Researcher: An arginine stands out on the helical face of this target, a DUF86 domain-containing protein from Methylococcaceae, with a methionine and other nonpolar residues beside it. The binder is a nanobody, numbered sequentially along its chain.

Target: MSQMLLQTIEEAGVAVLTLCEGIEESEFAKSRLTRQEVCRQLGILGVAAHGLAPSMQAALPEIDWASWSNMAESEAKDNPRLWQVISVLVPETLMWLRVYRNQQPELFRTASV

Starting design: EVQLVESGGGLVQAGGSLRLSCAASGSIKRPILMGWYRQAPGKQRVVVASILIPGSTVYSNSVKGRFTISRDNAKNTVYLQMNSLKPEDTAVYYCWLFHASRDDYWGQGTQVTVSS

Structure prediction before any mutation:
Amino acid sequence: MSQMLLQTIEEAGVAVLTLCEGIEESEFAKSRLTRQEVCRQLGILGVAAHGLAPSMQAALPEIDWASWSNMAESEAKDNPRLWQVISVLVPETLMWLRVYRNQQPELFRTASV
Amino acid sequence: EVQLVESGGGLVQAGGSLRLSCAASGSIKRPILMGWYRQAPGKQRVVVASILIPGSTVYSNSVKGRFTISRDNAKNTVYLQMNSLKPEDTAVYYCWLFHASRDDYWGQGTQVTVSS
Repeated sequence: MSQMLLQTIEEAGVAVLTLCEGIEESEFAKSRLTRQEVCRQLGILGVAAHGLAPSMQAALPEIDWASWSNMAESEAKDNPRLWQVISVLVPETLMWLRVYRNQQPELFRTASV
Repeated sequence: EVQLVESGGGLVQAGGSLRLSCAASGSIKRPILMGWYRQAPGKQRVVVASILIPGSTVYSNSVKGRFTISRDNAKNTVYLQMNSLKPEDTAVYYCWLFHASRDDYWGQGTQVTVSS
């Protein structure tokens, strides 16, 4: 359950960074199709982050869960700091997920039945 | 399949500097993150620094301000410039790559020893 949500967060984050690879903020602002797909992925990420049990969020304290919860409550396209989400929050979230996957792999096991 | 080869480790006095290099080869199109972990004797492997794209770097608090991670995309090489080294920086340093396929790859490790 939590492992599936963590995988969803990682997949959505990777998708965001892949869509934005090699572009600058001004190019992002001009591309409606890129912005639409990025915001869709951020929505998926935010919903998955919001669905994590508080105990799981507490196990990964370096990730800014509050910012993700705020995004689950509003559409990403309405976020006035959308580029900061893409260029800071997403990369930091992914980095910490990889750190914890290495240091506490039991949190990420998918076959728990 | 990605191969990572670290170099640049060694023995250095406290306050000194070292520069670690990690060359990546193989199927390395579109890596997401590259970085460095370290493992001190009897301890867990922990993150030191990572770099995602130019200007997007993260450091552990214990090395912030002393270590600098950089990446040469033309050479598929990541570097760790370690300044103001302390005995507590003594560890095996591992190069790490997170690929867009969501696979992790690790180097063999290079020893860094900081004497007081």

Modeller: Structures and outcomes here are all computed rather than measured, so the real effects on binding may differ. At the start, the binder's CDR3 lies by target Arg98, CDR1 and CDR2 meet target Met95, and the framework covers target Trp96 and Val99.

Researcher: The first trial is Phe98→Leu in binder CDR3, where the ring rests on target Glu10, Val14 and Arg98. Does it do anything to predicted binding?

Modeller: Yes, it weakens it greatly, leaving no reliable bound pose. Leucine probably cannot replace the broad, flat face that the ring offers the arginine.

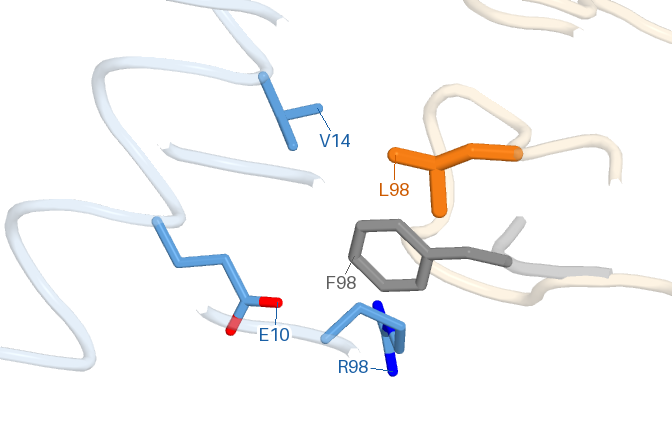
Phe98→Leu by target Glu10, Val14 and Arg98, with the old side chain gray, the new one orange and the target blue. Only one of the repeated predictions is pictured each time, with dashes for its possible hydrogen bonds; the text counts only contacts that most of the models share.

Researcher: Binder Asp104, also in CDR3, forms a salt bridge with target Arg98. Is Asp104→Asn predicted to be beneficial, detrimental or neutral?

Modeller: Strongly detrimental, and the placement becomes uncertain. Asparagine is similar in size but uncharged, which suggests the charge matters.

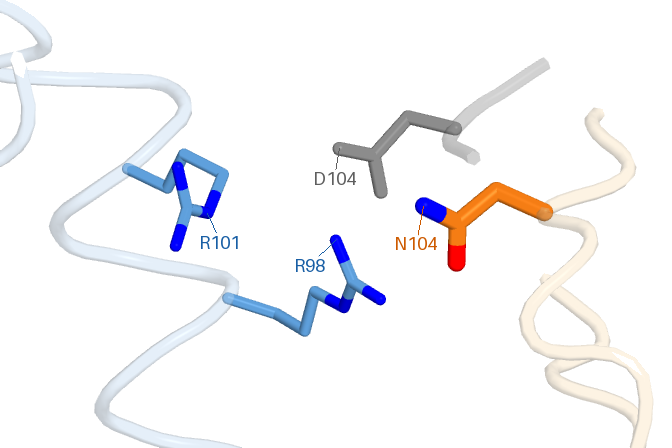
Asp104→Asn by target Arg98 and Arg101.

Researcher: Asp104→Glu keeps the charge of that bridging residue. Is this variant predicted to be the better binder?

Modeller: No, far worse, with no dependable pose. Charge alone seems insufficient; the extra carbon may be awkward in this version of the loop.

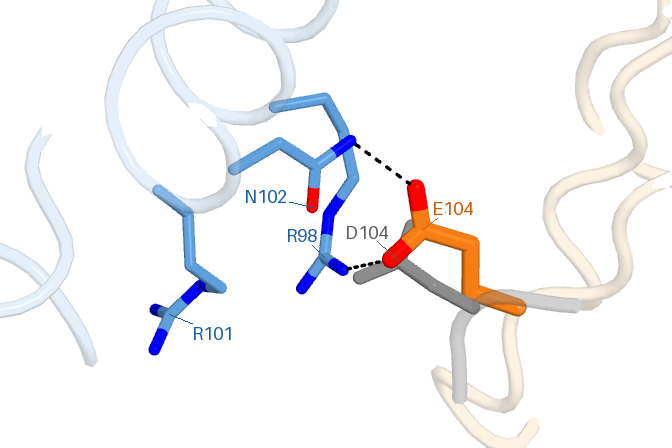
Asp104→Glu by target Arg98, Arg101 and Asn102.

Researcher: Next come Leu33→Ile, Ser50→Thr and Asp104→Tyr. Binder Leu33 lies against target Met95, Ser50 grazes it, and Asp104 has its bridge. Do they disrupt the modelled association?

Modeller: Yes, severely, and no clear pose emerges. Losing the acid could be enough, but the edits cannot be separated.

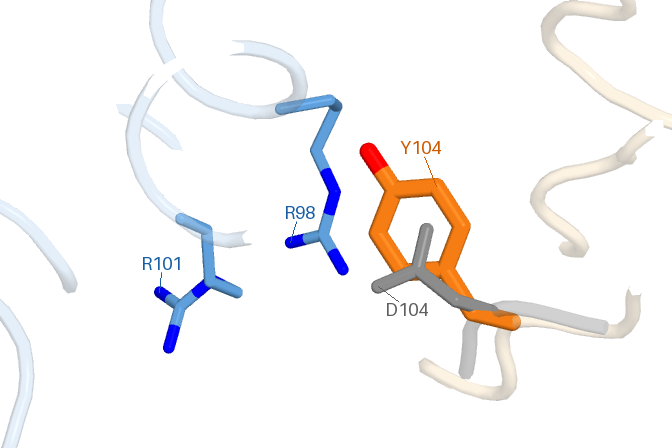
Asp104→Tyr, laid onto the earlier design's pose, by target Arg98 and Arg101.

Researcher: Does predicted binding survive Arg30→Asp, Ser50→Thr and Phe98→Leu intact? The old binder residues brush target Thr18 and Glu21, graze Met95, and rest on Glu10, Val14 and Arg98, respectively.

Modeller: No, it weakens sharply and the pose is unresolved. Phe98→Leu does that alone, so we learn little about the others.

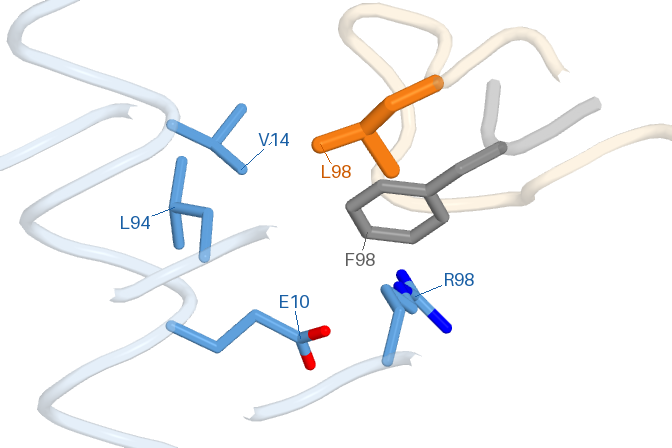
Phe98→Leu by target Glu10, Val14, Leu94 and Arg98.

Researcher: Now Ser56→Ala, Arg102→Leu and Asp104→Glu. Binder Ser56 skims target Ser87 and Pro91, Arg102 pairs with target Glu10 and Glu11, and Asp104 with target Arg98. Does predicted binding change?

Modeller: Not really, it's about neutral. Binder Ala56 skims target Ser87, Leu102 packs against target Val14, and Glu104 bridges to target Arg98 and hydrogen-bonds to target Asn102. So glutamate is tolerated in this company, perhaps because the leucine lets the loop settle differently.

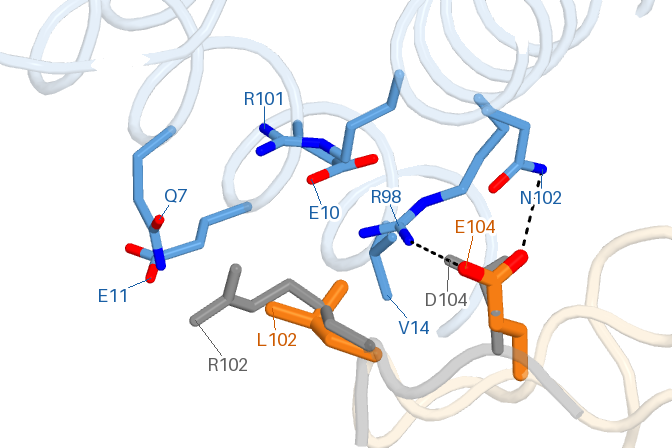
Arg102→Leu and Asp104→Glu by target Glu10, Glu11, Val14, Arg98 and Asn102.

Researcher: What predicted label fits Ile32→Ser, Ser56→Glu and Phe98→Ala? Binder Ile32 lightly meets target Val14, Leu17 and Thr18, Ser56 skims target Ser87 and Pro91, and Phe98 covers target Glu10, Val14 and Arg98.

Modeller: Detrimental, with no trustworthy pose. Stripping two nonpolar side chains is a plausible cause, though the added acid may contribute.

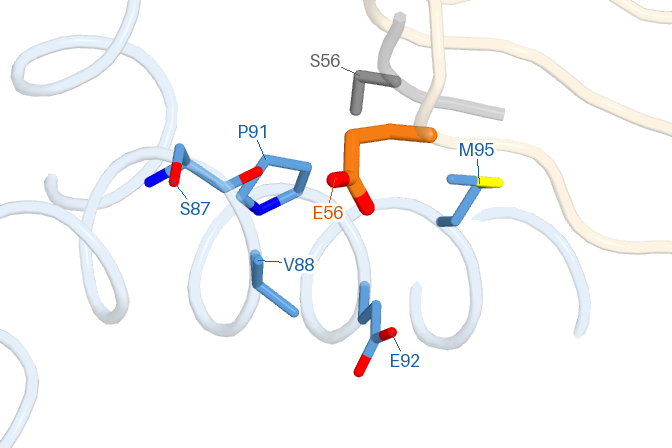
Ser56→Glu by target Ser87, Val88, Pro91, Glu92 and Met95.

Researcher: Binder Ile53, in CDR2, has no steady target contact. Is Ile53→Val predicted to bind better?

Modeller: Yes, better, and it carries forward as the best design so far. The valine just reaches target Pro91, too little to explain the gain. The pose shifts somewhat, with binder Arg30 now against target Glu21, and Ser50 against target Met95.

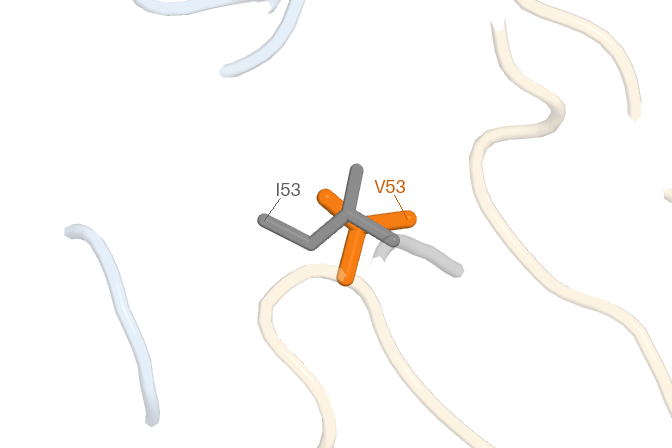
Ile53→Val, with no target residue close enough to draw.

Researcher: On that background, do Phe98→Gln, Arg102→Asn and Asp104→Lys disrupt the predicted association? Binder Phe98 contacts target Val14 and Arg98, Arg102 contacts target Glu11 and Val14, and Asp104 bridges to target Arg98.

Modeller: Yes, badly, leaving no settled pose. The target's arginine loses its aromatic neighbor and would face a like charge, and either could hurt.

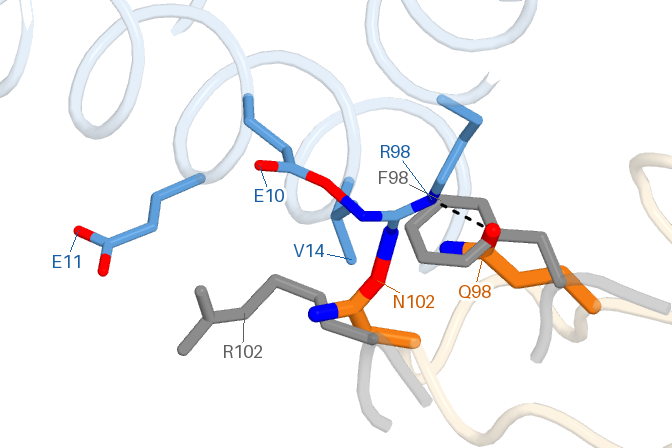
Arg102→Asn and Phe98→Gln by target Glu10, Glu11, Val14 and Arg98.

Researcher: Does modelled binding survive Arg30→Ser, Ser56→Asn and Asp104→Met? The old binder residues meet target Glu21, the edge of Ser87 and Val88, and Arg98, respectively.

Modeller: No, it falls steeply and the placement is unclear. Methionine cannot form a salt bridge, a likely but unisolated cause.

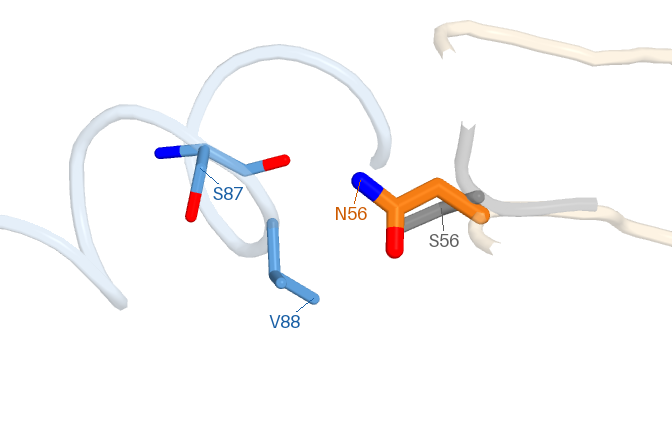
Ser56→Asn, laid onto the earlier design's pose, by target Ser87 and Val88.

Researcher: Binder Ala100, in CDR3, only grazes target Val14 and Thr18. Does Ala100→Leu affect predicted binding?

Modeller: Yes, it weakens it. The leucine brushes those two and target Glu21 without packing firmly. In this loop setting, the added bulk seems to find no snug seat.

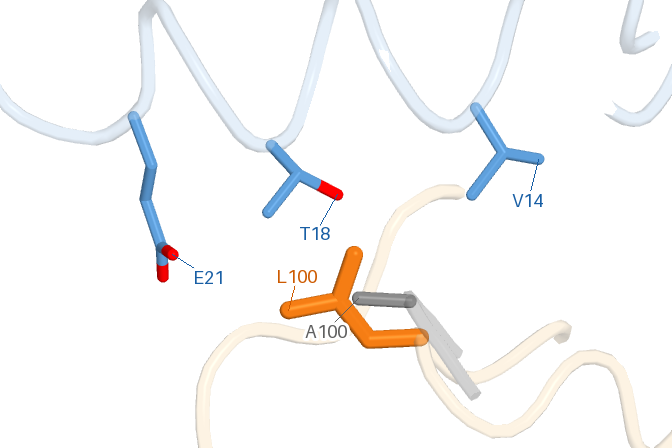
Ala100→Leu by target Val14, Thr18 and Glu21.

Researcher: Binder Ser50, in CDR2, sits against target Met95. How would the predictions label Ser50→Ala?

Modeller: Strongly detrimental, with no convincing pose. Only a hydroxyl is removed, and the contacts don't explain the size of the loss. It may help hold the binder's own shape.

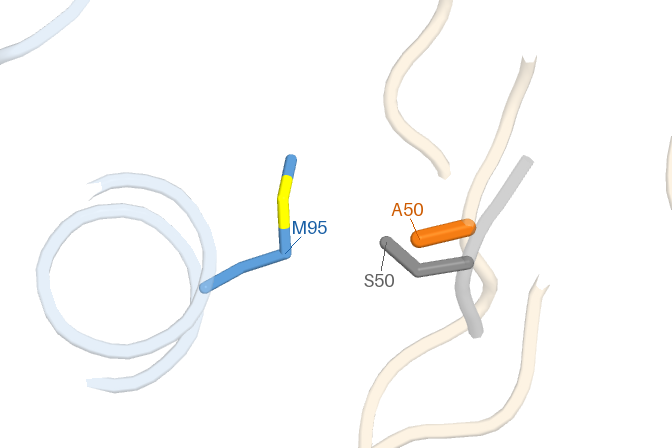
Ser50→Ala by target Met95.

Researcher: Is Ser56→Asp predicted to bind better? That binder serine lightly touches target Ser87 and Val88.

Modeller: No, worse, and the pose is uncertain. An acid may be unwelcome near target Val88 and Glu92, whereas alanine is tolerated in an earlier combination.

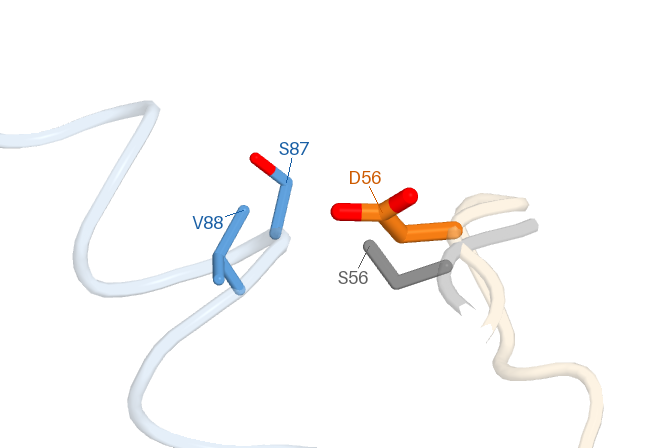
Ser56→Asp by target Ser87 and Val88.

Researcher: Take Ser50→Gly, Leu52→Val and Asp104→Pro. Binder Ser50 meets target Met95, Leu52 spans target Pro91, Glu92 and Met95, and Asp104 pairs with target Arg98. Is the modelled association disrupted?

Modeller: Yes, heavily, with no reliable placement. The hydroxyl, some nonpolar reach and the acid all go, so no single edit takes the blame.

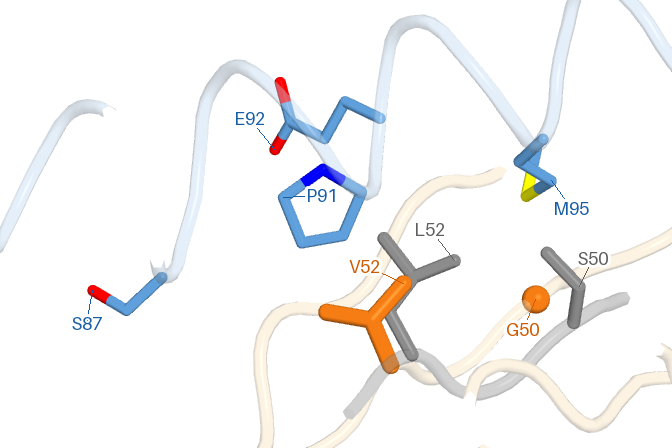
Leu52→Val and Ser50→Gly by target Ser87, Pro91, Glu92 and Met95.

Researcher: Does predicted binding withstand Ser56→Tyr, Phe98→Arg and Arg102→His? The old binder residues touch target Ser87 and Val88, Val14 and Arg98, and Glu11 and Val14, respectively.

Modeller: No, it weakens greatly and no firm pose remains. Replacing the ring with a positive charge beside target Arg98 is one plausible reason.

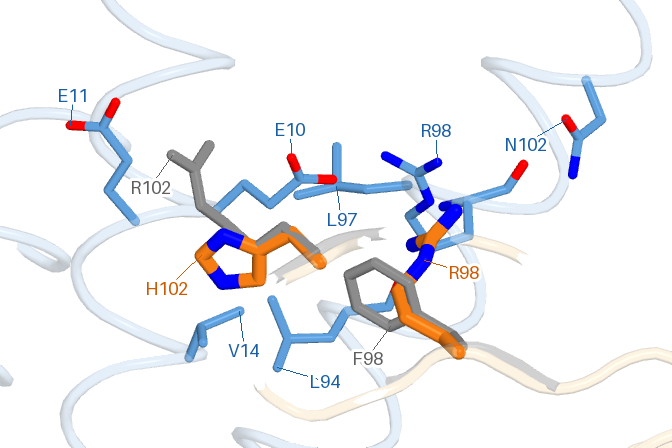
Arg102→His and Phe98→Arg, laid onto the earlier design's pose, by target Glu10, Glu11, Val14 and Arg98.

Researcher: Binder Pro54, in CDR2, rests on target Ser87. Does Pro54→Phe do anything to predicted binding?

Modeller: Yes, it strengthens it greatly, giving the best design so far. The ring keeps target Ser87 and reaches target Trp83. Binder Ile32 now packs against target Leu17 and Leu94, and Val53 against that same Leu17, although binder Val46 leaves target Gln103. Burying more nonpolar surface probably anchors this end of the interface.

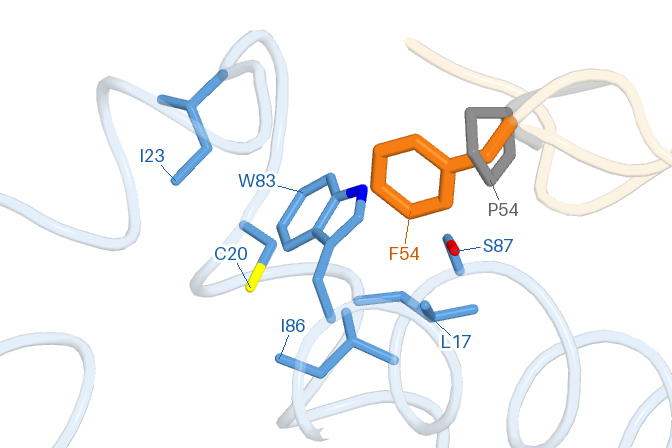
Pro54→Phe by target Leu17, Cys20, Ile23, Trp83, Ile86 and Ser87.

Researcher: With Phe54 kept, what predicted label fits Leu33→Ala, Ala100→Leu and Arg102→Leu? Binder Leu33 contacts target Met95, Ala100 grazes target Val14 and Thr18, and Arg102 lies on target Val14 and bridges to Glu10 and Glu11.

Modeller: Beneficial, and all three carry forward. Binder Ala33 still meets target Met95, and Leu100 packs against target Val14 and Leu17. Binder Leu102 covers target Glu10 and Val14, with a backbone hydrogen bond to target Arg98. Elsewhere, binder Tyr37 gains a hydrogen bond to target Asn102 and Val46 regains target Gln103, while binder Val53 loses target Leu17 and binder Trp96 loses target Val99. Nonpolar packing may outweigh the lost salt bridges, but no edit earns sole credit. Since Ala100→Leu hurts on its own earlier, its value appears to depend on its surroundings.

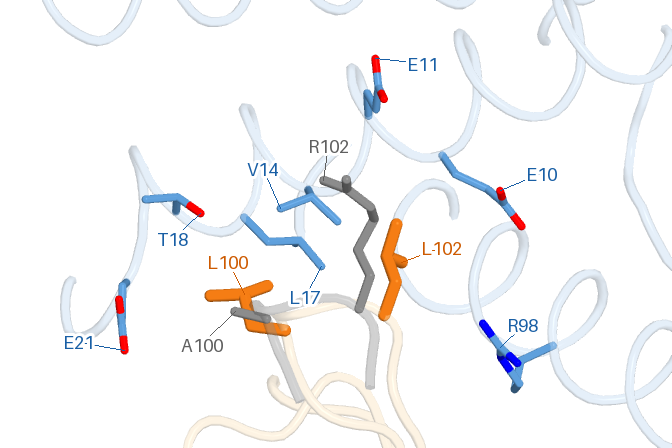
Arg102→Leu and Ala100→Leu by target Glu10, Glu11, Val14, Leu17 and Arg98.

Researcher: Binder Phe54 now touches target Cys20, Trp83 and Ser87. Is Phe54→Leu predicted to bind better?

Modeller: No, comparable, so phenylalanine stays. Leucine loses target Cys20 but keeps Trp83 and Ser87, suggesting that nonpolar bulk matters more here than aromaticity.

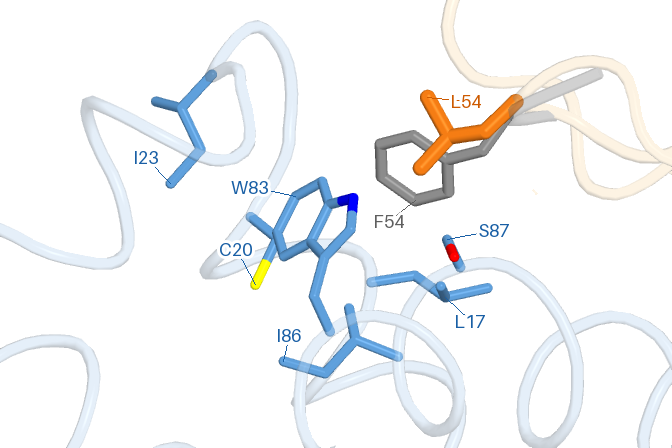
Phe54→Leu by target Leu17, Cys20, Ile23, Trp83, Ile86 and Ser87.

Researcher: Which design is best overall?

Modeller: The one with Leu33→Ala, Ile53→Val, Pro54→Phe, Ala100→Leu and Arg102→Leu. It is predicted to bind far better than the start, with a confidently modelled interface.

Final design: EVQLVESGGGLVQAGGSLRLSCAASGSIKRPIAMGWYRQAPGKQRVVVASILVFGSTVYSNSVKGRFTISRDNAKNTVYLQMNSLKPEDTAVYYCWLFHLSLDDYWGQGTQVTVSS

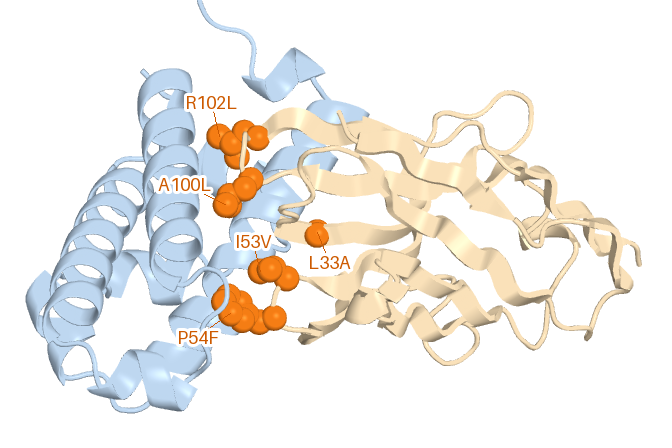
The final complex, target pale blue and binder pale orange, with side chains that differ from the start as orange spheres.

Researcher: What does this target want from a binder?

Modeller: The predictions favor flanking target Arg98 with binder Phe98 and an acid at 104, preferably aspartate, which in the final model packs against that arginine and hydrogen-bonds to target Asn102. They favor a large nonpolar residue at binder 54 against target Trp83, valine at 53, and, in combination, alanine at 33 with leucines at 100 and 102 over target Val14. Target Met95 stays surrounded by binder Ala33, Leu52, Val58, Trp96 and Phe98, while the framework covers target Trp96, Val99 and Gln103. They disfavor removing the ring at binder 98, the charge at 104 or the hydroxyl at 50, and placing an acid at 56.